Side-chain replacements in a minibinder against the RecR Toprim domain

The site on the Toprim domain of recombination protein RecR from Acidothermus cellulolyticus posed a problem of mixed chemistry. Its largely helical surface set leucines, an alanine and a proline among charged side chains and exposed backbone groups. A binder had to cover the nonpolar parts while leaving the polar ones either hydrated or paired. All structures here were generated by modelling, and their effects on binding were computed, not measured.

Target sequence: TVLCVVEEPKDVVAIEKTREFHGRYHVLGGAISPIDGIGPDDLRIRELLQRLADGTVKELILATDPNLEGEATATYLARLVKPLGVRVTRLASGLP

Starting binder, 89 residues: MRIKLKGGQIINMKITVEKRKKDGKTYYVLILTTKNGSENLPFASKKEARKFARQYWKAFLGNLKSPEAKRTFNRIMKTFEEALKKAEQ

The binder faced the site with several strands, a helix and nearby loops. Each variant was made from the best design so far, called the parent, and compared with it.

Variant 1. In terms of predicted binding, L41→E was a large step backward from the parent. Binder L41, on strand 4, had rested against target R79. Glutamate might have paired with that arginine, yet no reliable bound arrangement emerged. This suggested that nonpolar contact mattered more here than an opposite charge. The starting design remained the parent.

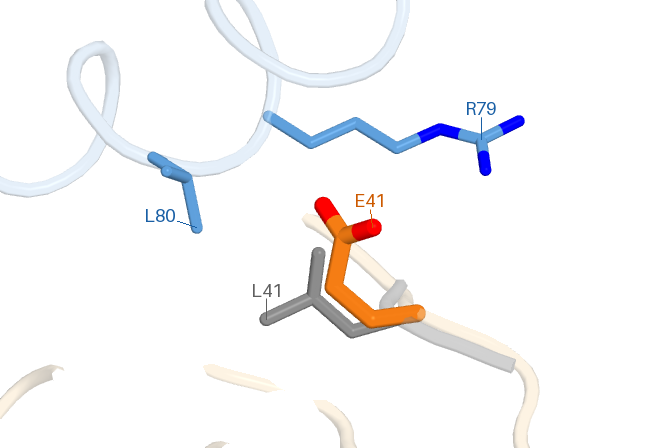
L41→E is overlaid on the parent's pose near target R79 and L80, with the old side chain gray, the new one orange and target residues blue. In every panel, a dashed line is a polar contact in that particular model; only those that persist from model to model count as bonds in the text.

Variant 2. Once M13→H and F60→Y were made, the binder was expected to grip the target far more loosely than the parent. Binder M13, on strand 2, had only grazed target P83, whereas F60, on the helix, lay against target L49 and L84. The variant could not be placed with confidence and was dropped. A hydroxyl among leucines may have been costly, but the replacements were not tested separately.

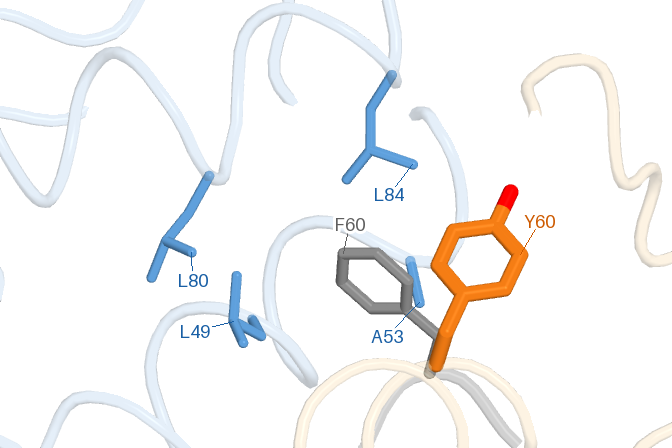
F60→Y is laid onto the parent's pose beside target L49, A53, L80 and L84.

Variant 3. L41→K probably impaired binding severely, according to the prediction. The leucine that had met target R79 gave way to a like-charged side chain, and the binder's placement became uncertain. Since glutamate had also fared badly, loss of the nonpolar side chain was a likelier common cause than repulsion alone. L41 was kept.

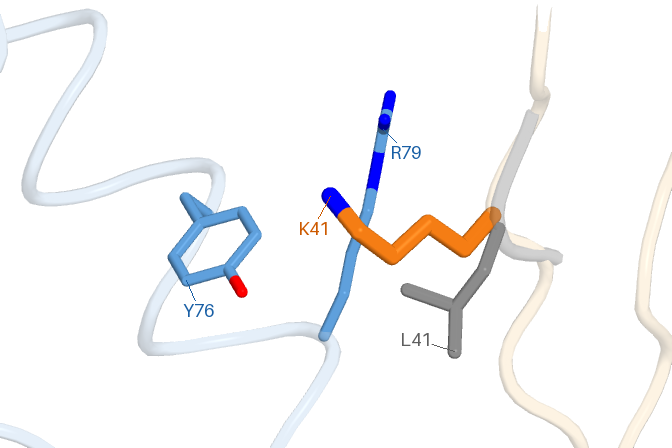
L41→K is superimposed on the parent's pose near target Y76 and R79.

Variant 4. As a variant of the parent, L5→V was a much weaker predicted binder. Binder L5, on strand 1, had reached target A53. Valine is shorter and branches closer to the backbone, so it may have fallen short, although there was no dependable model of the complex to confirm this. The parent stood.

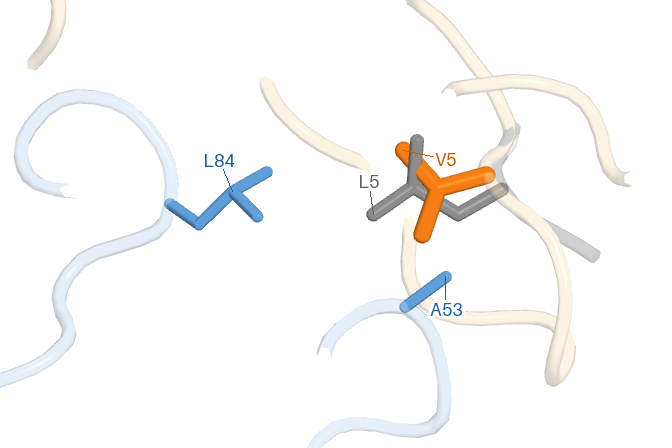
L5→V is shown on the parent's pose with target A53 and L84.

Variant 5. Carrying I11→Y and F60→N, the binder was computed to bind far worse than the parent. Binder I11, on strand 2, and F60 had both leaned on target L84, with F60 also covering target L49. No convincing complex formed, and neither replacement was kept. Crowding from tyrosine, or a small polar amide facing the leucines, could each have been responsible.

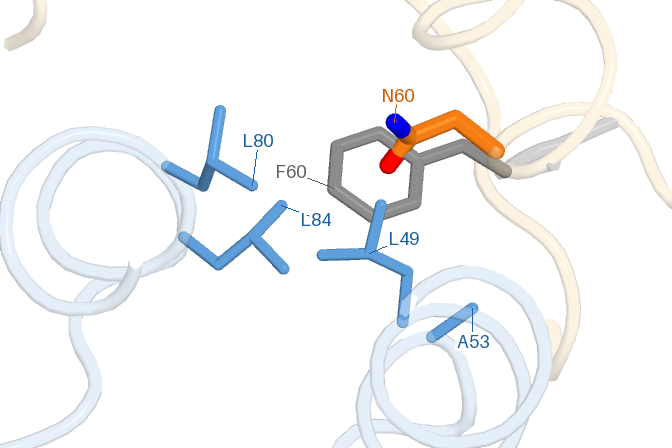
F60→N is overlaid on the parent's pose among target L49, A53, L80 and L84.

Variant 6. Against the parent, F52→W likely lost on predicted binding, and by a wide margin. Binder F52, on the helix, had sat against target L80, while the tryptophan variant had no well-defined placement. Both side chains are aromatic, which pointed to the size or shape of the indole as the difficulty. F52 stayed.

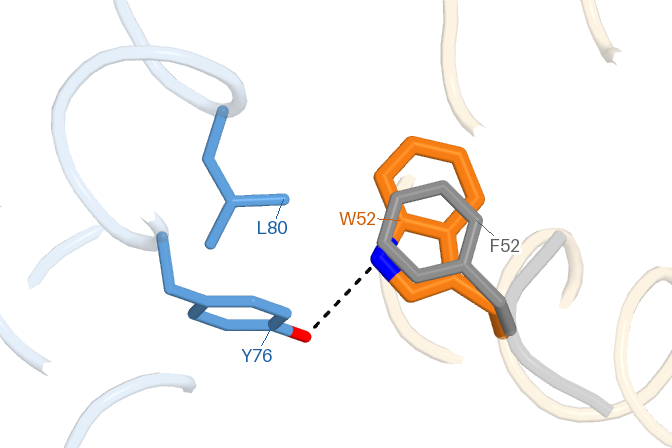
F52→W is shown beside target Y76 and L80.

Variant 7. In terms of predicted binding, N36→Y was an improvement over the parent. The asparagine, in a binder loop, had contacted target G85, and tyrosine extended that contact to target L84. Binder E39 also gained contact with target R79. Glycine leaves the backbone accessible, and a broad ring plausibly covered both that surface and the neighboring leucine better than a small amide. This variant became the parent.

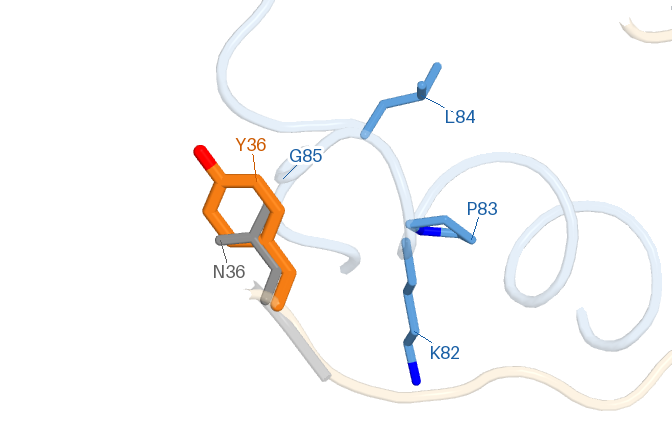
N36→Y is shown with target K82, P83, L84 and G85.

Variant 8. Once K6→V was made, the binder was expected to hold the target about as tightly as the parent. Lysine and valine alike only brushed target A53 from this binder loop, so the side chain apparently contributed little to the interface. The replacement was not carried forward.

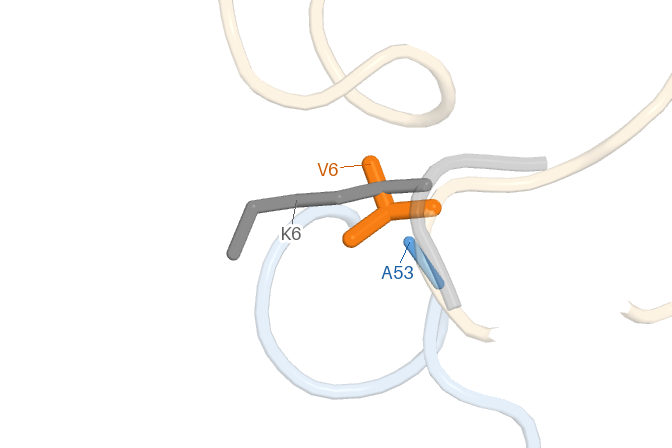
K6→V is shown near target A53.

Variant 9. L5→R probably weakened binding, as modelled. Binder L5 made only light contact with target A53 and L84 in this parent, and arginine instead hydrogen-bonded to the backbone of target L52. Binder K6 and N63 gained contact with target D54 and Q50, respectively, but binder F60 came away from target L49 and A53. The new contacts seemed a poor exchange for nonpolar packing. As with valine, leucine appeared the better fit, and it was retained.

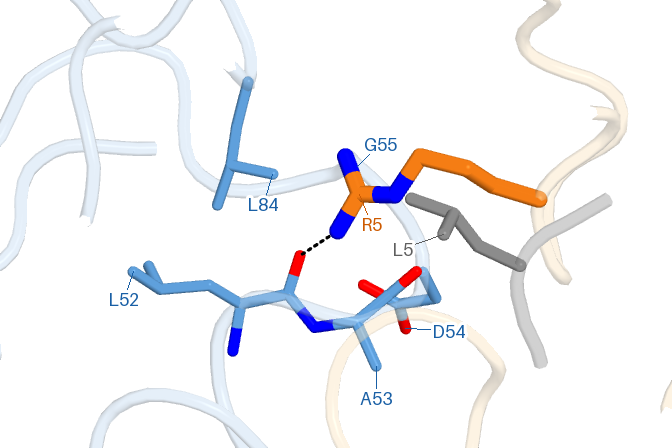
L5→R is shown with target L52, A53, D54, G55 and L84.

Variant 10. The variant with L5→Y and A59→I was predicted to be a far weaker binder than the parent. Binder L5 had skimmed target A53 and L84, and A59, on the helix, had nestled against target L49. Both replacements added bulk and might have held the surfaces apart. With no trustworthy complex and no test of either alone, the cause stayed unresolved, and both were discarded.

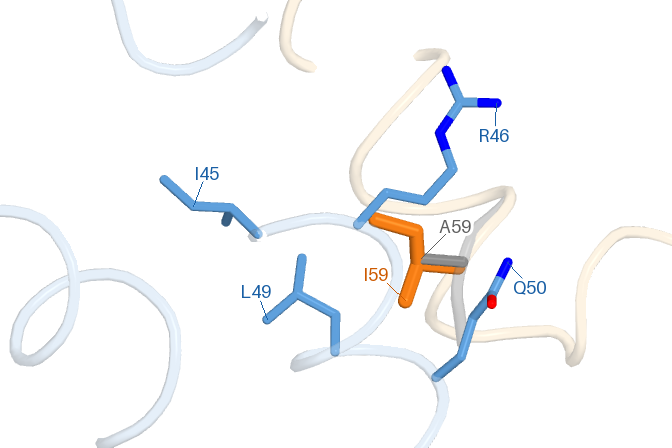
A59→I is laid onto the parent's pose near target I45, R46, L49 and Q50.

Variant 11. Carrying Y36→N and N40→E, the binder bound worse than the parent in the prediction. The restored asparagine lost target L84 and scarcely reached target G85. Binder position 40, on strand 4, only grazed target R79 before and after. Binder T34 lost its hydrogen bond to the backbone of target P83, and binder F60 lost target A53, although binder L5 and K6 settled against target L84 and A53, respectively. Variant 7 made removal of the tyrosine the likelier cause, without excluding an effect of the glutamate. The parent was unchanged.

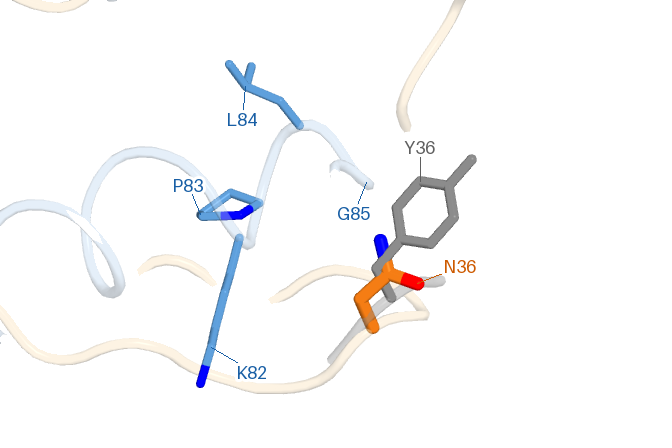
Y36→N is shown beside target K82, P83, L84 and G85.

Variant 12. Against the parent, Q9→N likely tied on predicted binding. Binder Q9, on strand 2, had made glancing contact with target G55 and L84, and the shorter amide kept only the touch on G55. There was apparently little to lose in this setting. Q9 was kept.

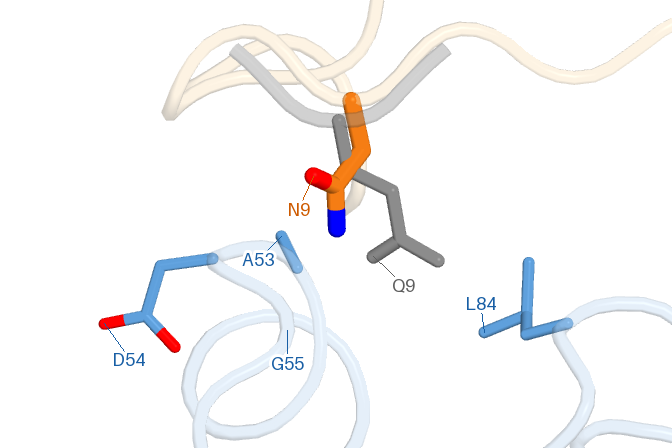
Q9→N is shown with target A53, D54, G55 and L84.

Variant 13. In terms of computed binding, E39→D was a major setback relative to the parent. Binder E39, on strand 4, had lain against target R79, K82 and P83. Aspartate preserved the charge, yet the binder could no longer be positioned reliably. Glutamate's extra methylene presumably supplied reach and packing surface at this basic patch, and E39 stayed.

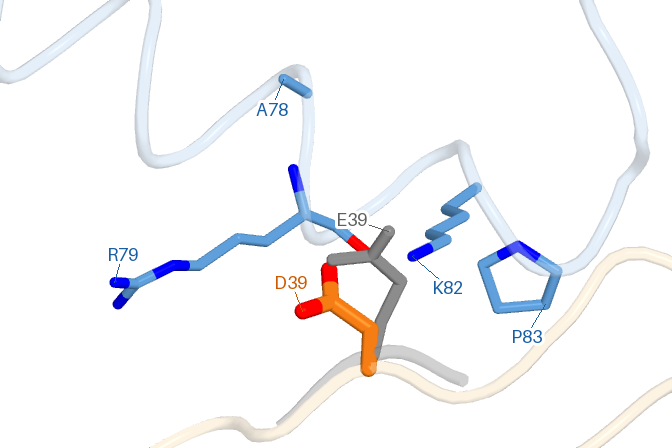
E39→D is shown among target A78, R79, K82 and P83.

Variant 14. Once L41→D and A59→M were made, the predicted grip was much looser than the parent's. Binder L41 had covered target R79 and L80, and binder A59 had met target L49. No credible bound arrangement remained. A carboxylate beside target L80, or a long side chain in alanine's space, could have explained the loss. Neither was carried forward.

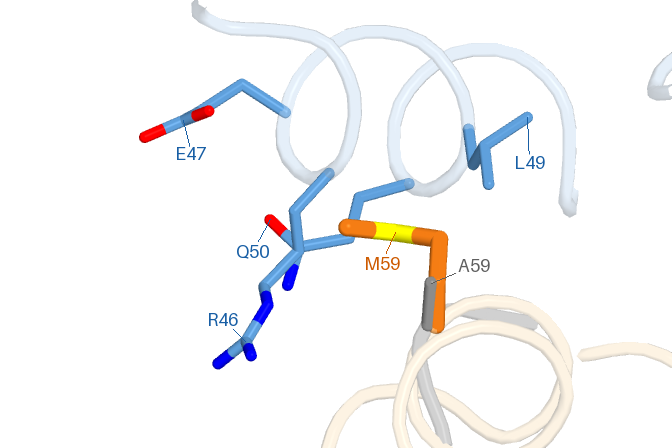
A59→M is superimposed on the parent's pose with target R46, E47, L49 and Q50.

Variant 15. L41→D alone probably impaired binding greatly, by the same prediction. Without the leucine against target R79 and L80, the complex was again poorly defined, as with the other charged replacements here. Aspartate was thus enough to produce a loss like that of variant 14, leaving the effect of A59→M unknown. The parent stood.

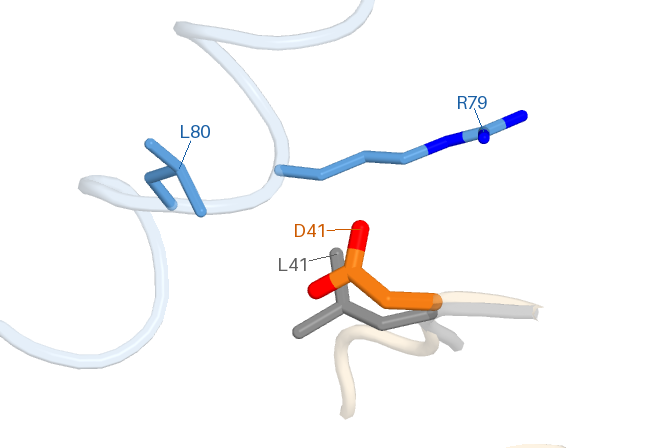
L41→D is overlaid on the parent's pose near target R79 and L80.

Variant 16. As a variant of the parent, F60→L was a far stronger predicted binder. Leucine touched target L49, A53 and L84, just as phenylalanine had, so those contacts alone did not explain the gain. Elsewhere, binder L5 closed onto target A53, and binder Q9 formed a hydrogen bond to the backbone of target G55. A smaller side chain that stayed nonpolar, unlike asparagine, may have let the neighboring strands seat more closely. This variant became the parent.

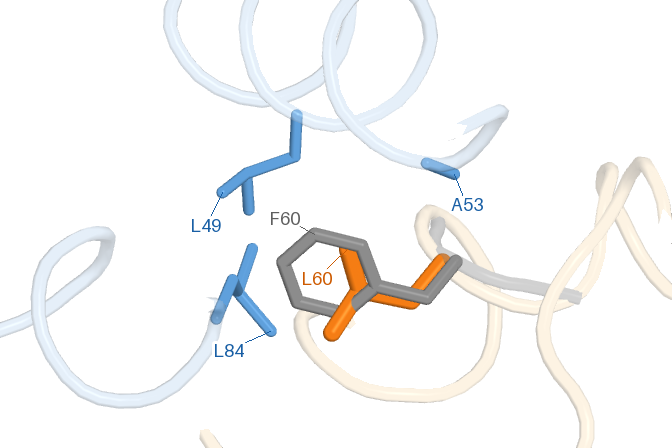
F60→L is shown with target L49, A53 and L84.

Variant 17. Carrying Q55→D and K58→S, the binder was predicted to bind better than the parent. On the binder helix, Q55 had hardly reached target D41, and K58 had no persistent target contact. Afterward, target R46 formed hydrogen bonds with binder S58, binder N63 and the backbone of binder D55. Removing lysine and adding an acid may have made this stretch more hospitable to arginine, outweighing the closeness of binder D55 to the like-charged target D41. Neither replacement could be credited alone, and both were kept.

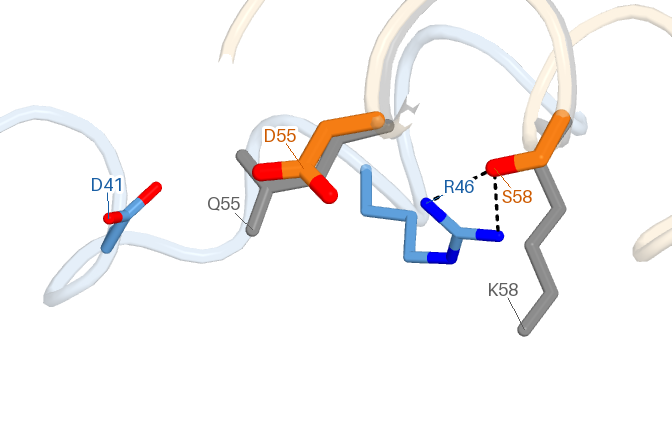
Q55→D and K58→S are shown with target D41 and R46.

Variant 17 was the best design overall. It combined N36→Y, Q55→D, K58→S and F60→L, had a confidently modelled interface, and was predicted to bind far better than the start.

Final binder: MRIKLKGGQIINMKITVEKRKKDGKTYYVLILTTKYGSENLPFASKKEARKFARDYWSALLGNLKSPEAKRTFNRIMKTFEEALKKAEQ

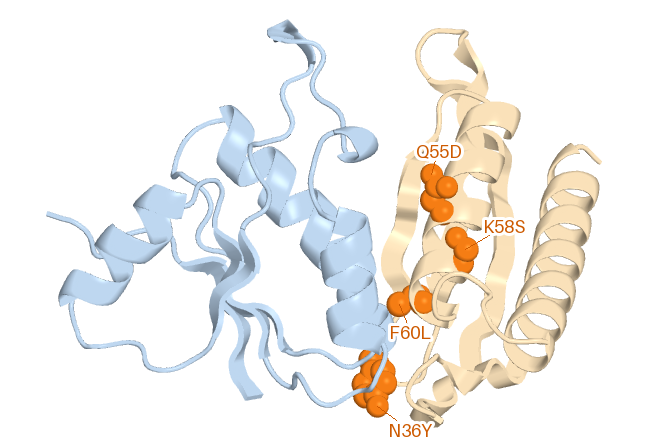
The whole final complex is shown with the target pale blue, the binder pale orange and the side chains that differ from the start as orange spheres.

The predictions favored closely fitted nonpolar side chains over target L49, A53, L80, P83 and L84. On the binder, that meant leucine at 5, 41 and 60, phenylalanine at 52, and tyrosine at 36 to cover target L84 and G85. Binder I11, L32, Y56 and A59 completed this surface, though none was varied alone.

Around it, the models favored glutamate at binder position 39, beside target R79 and K82, and the binder pair D55 and S58 facing target R46. Binder K51 formed a salt bridge with target D41, binder N63 hydrogen-bonded to target R46 and Q50, and binder Q9, T34 and Y56 engaged the target backbone.

The predictions argued against either charge at binder position 41, valine or arginine at 5, a shorter acid at 39 and tryptophan at 52. More polar residues at 60 and added bulk at 11 or 59 were suspect, but appeared only in paired replacements. Overall, predicted binding at this site depended on side-chain length and shape, and a complementary charge alone was not enough.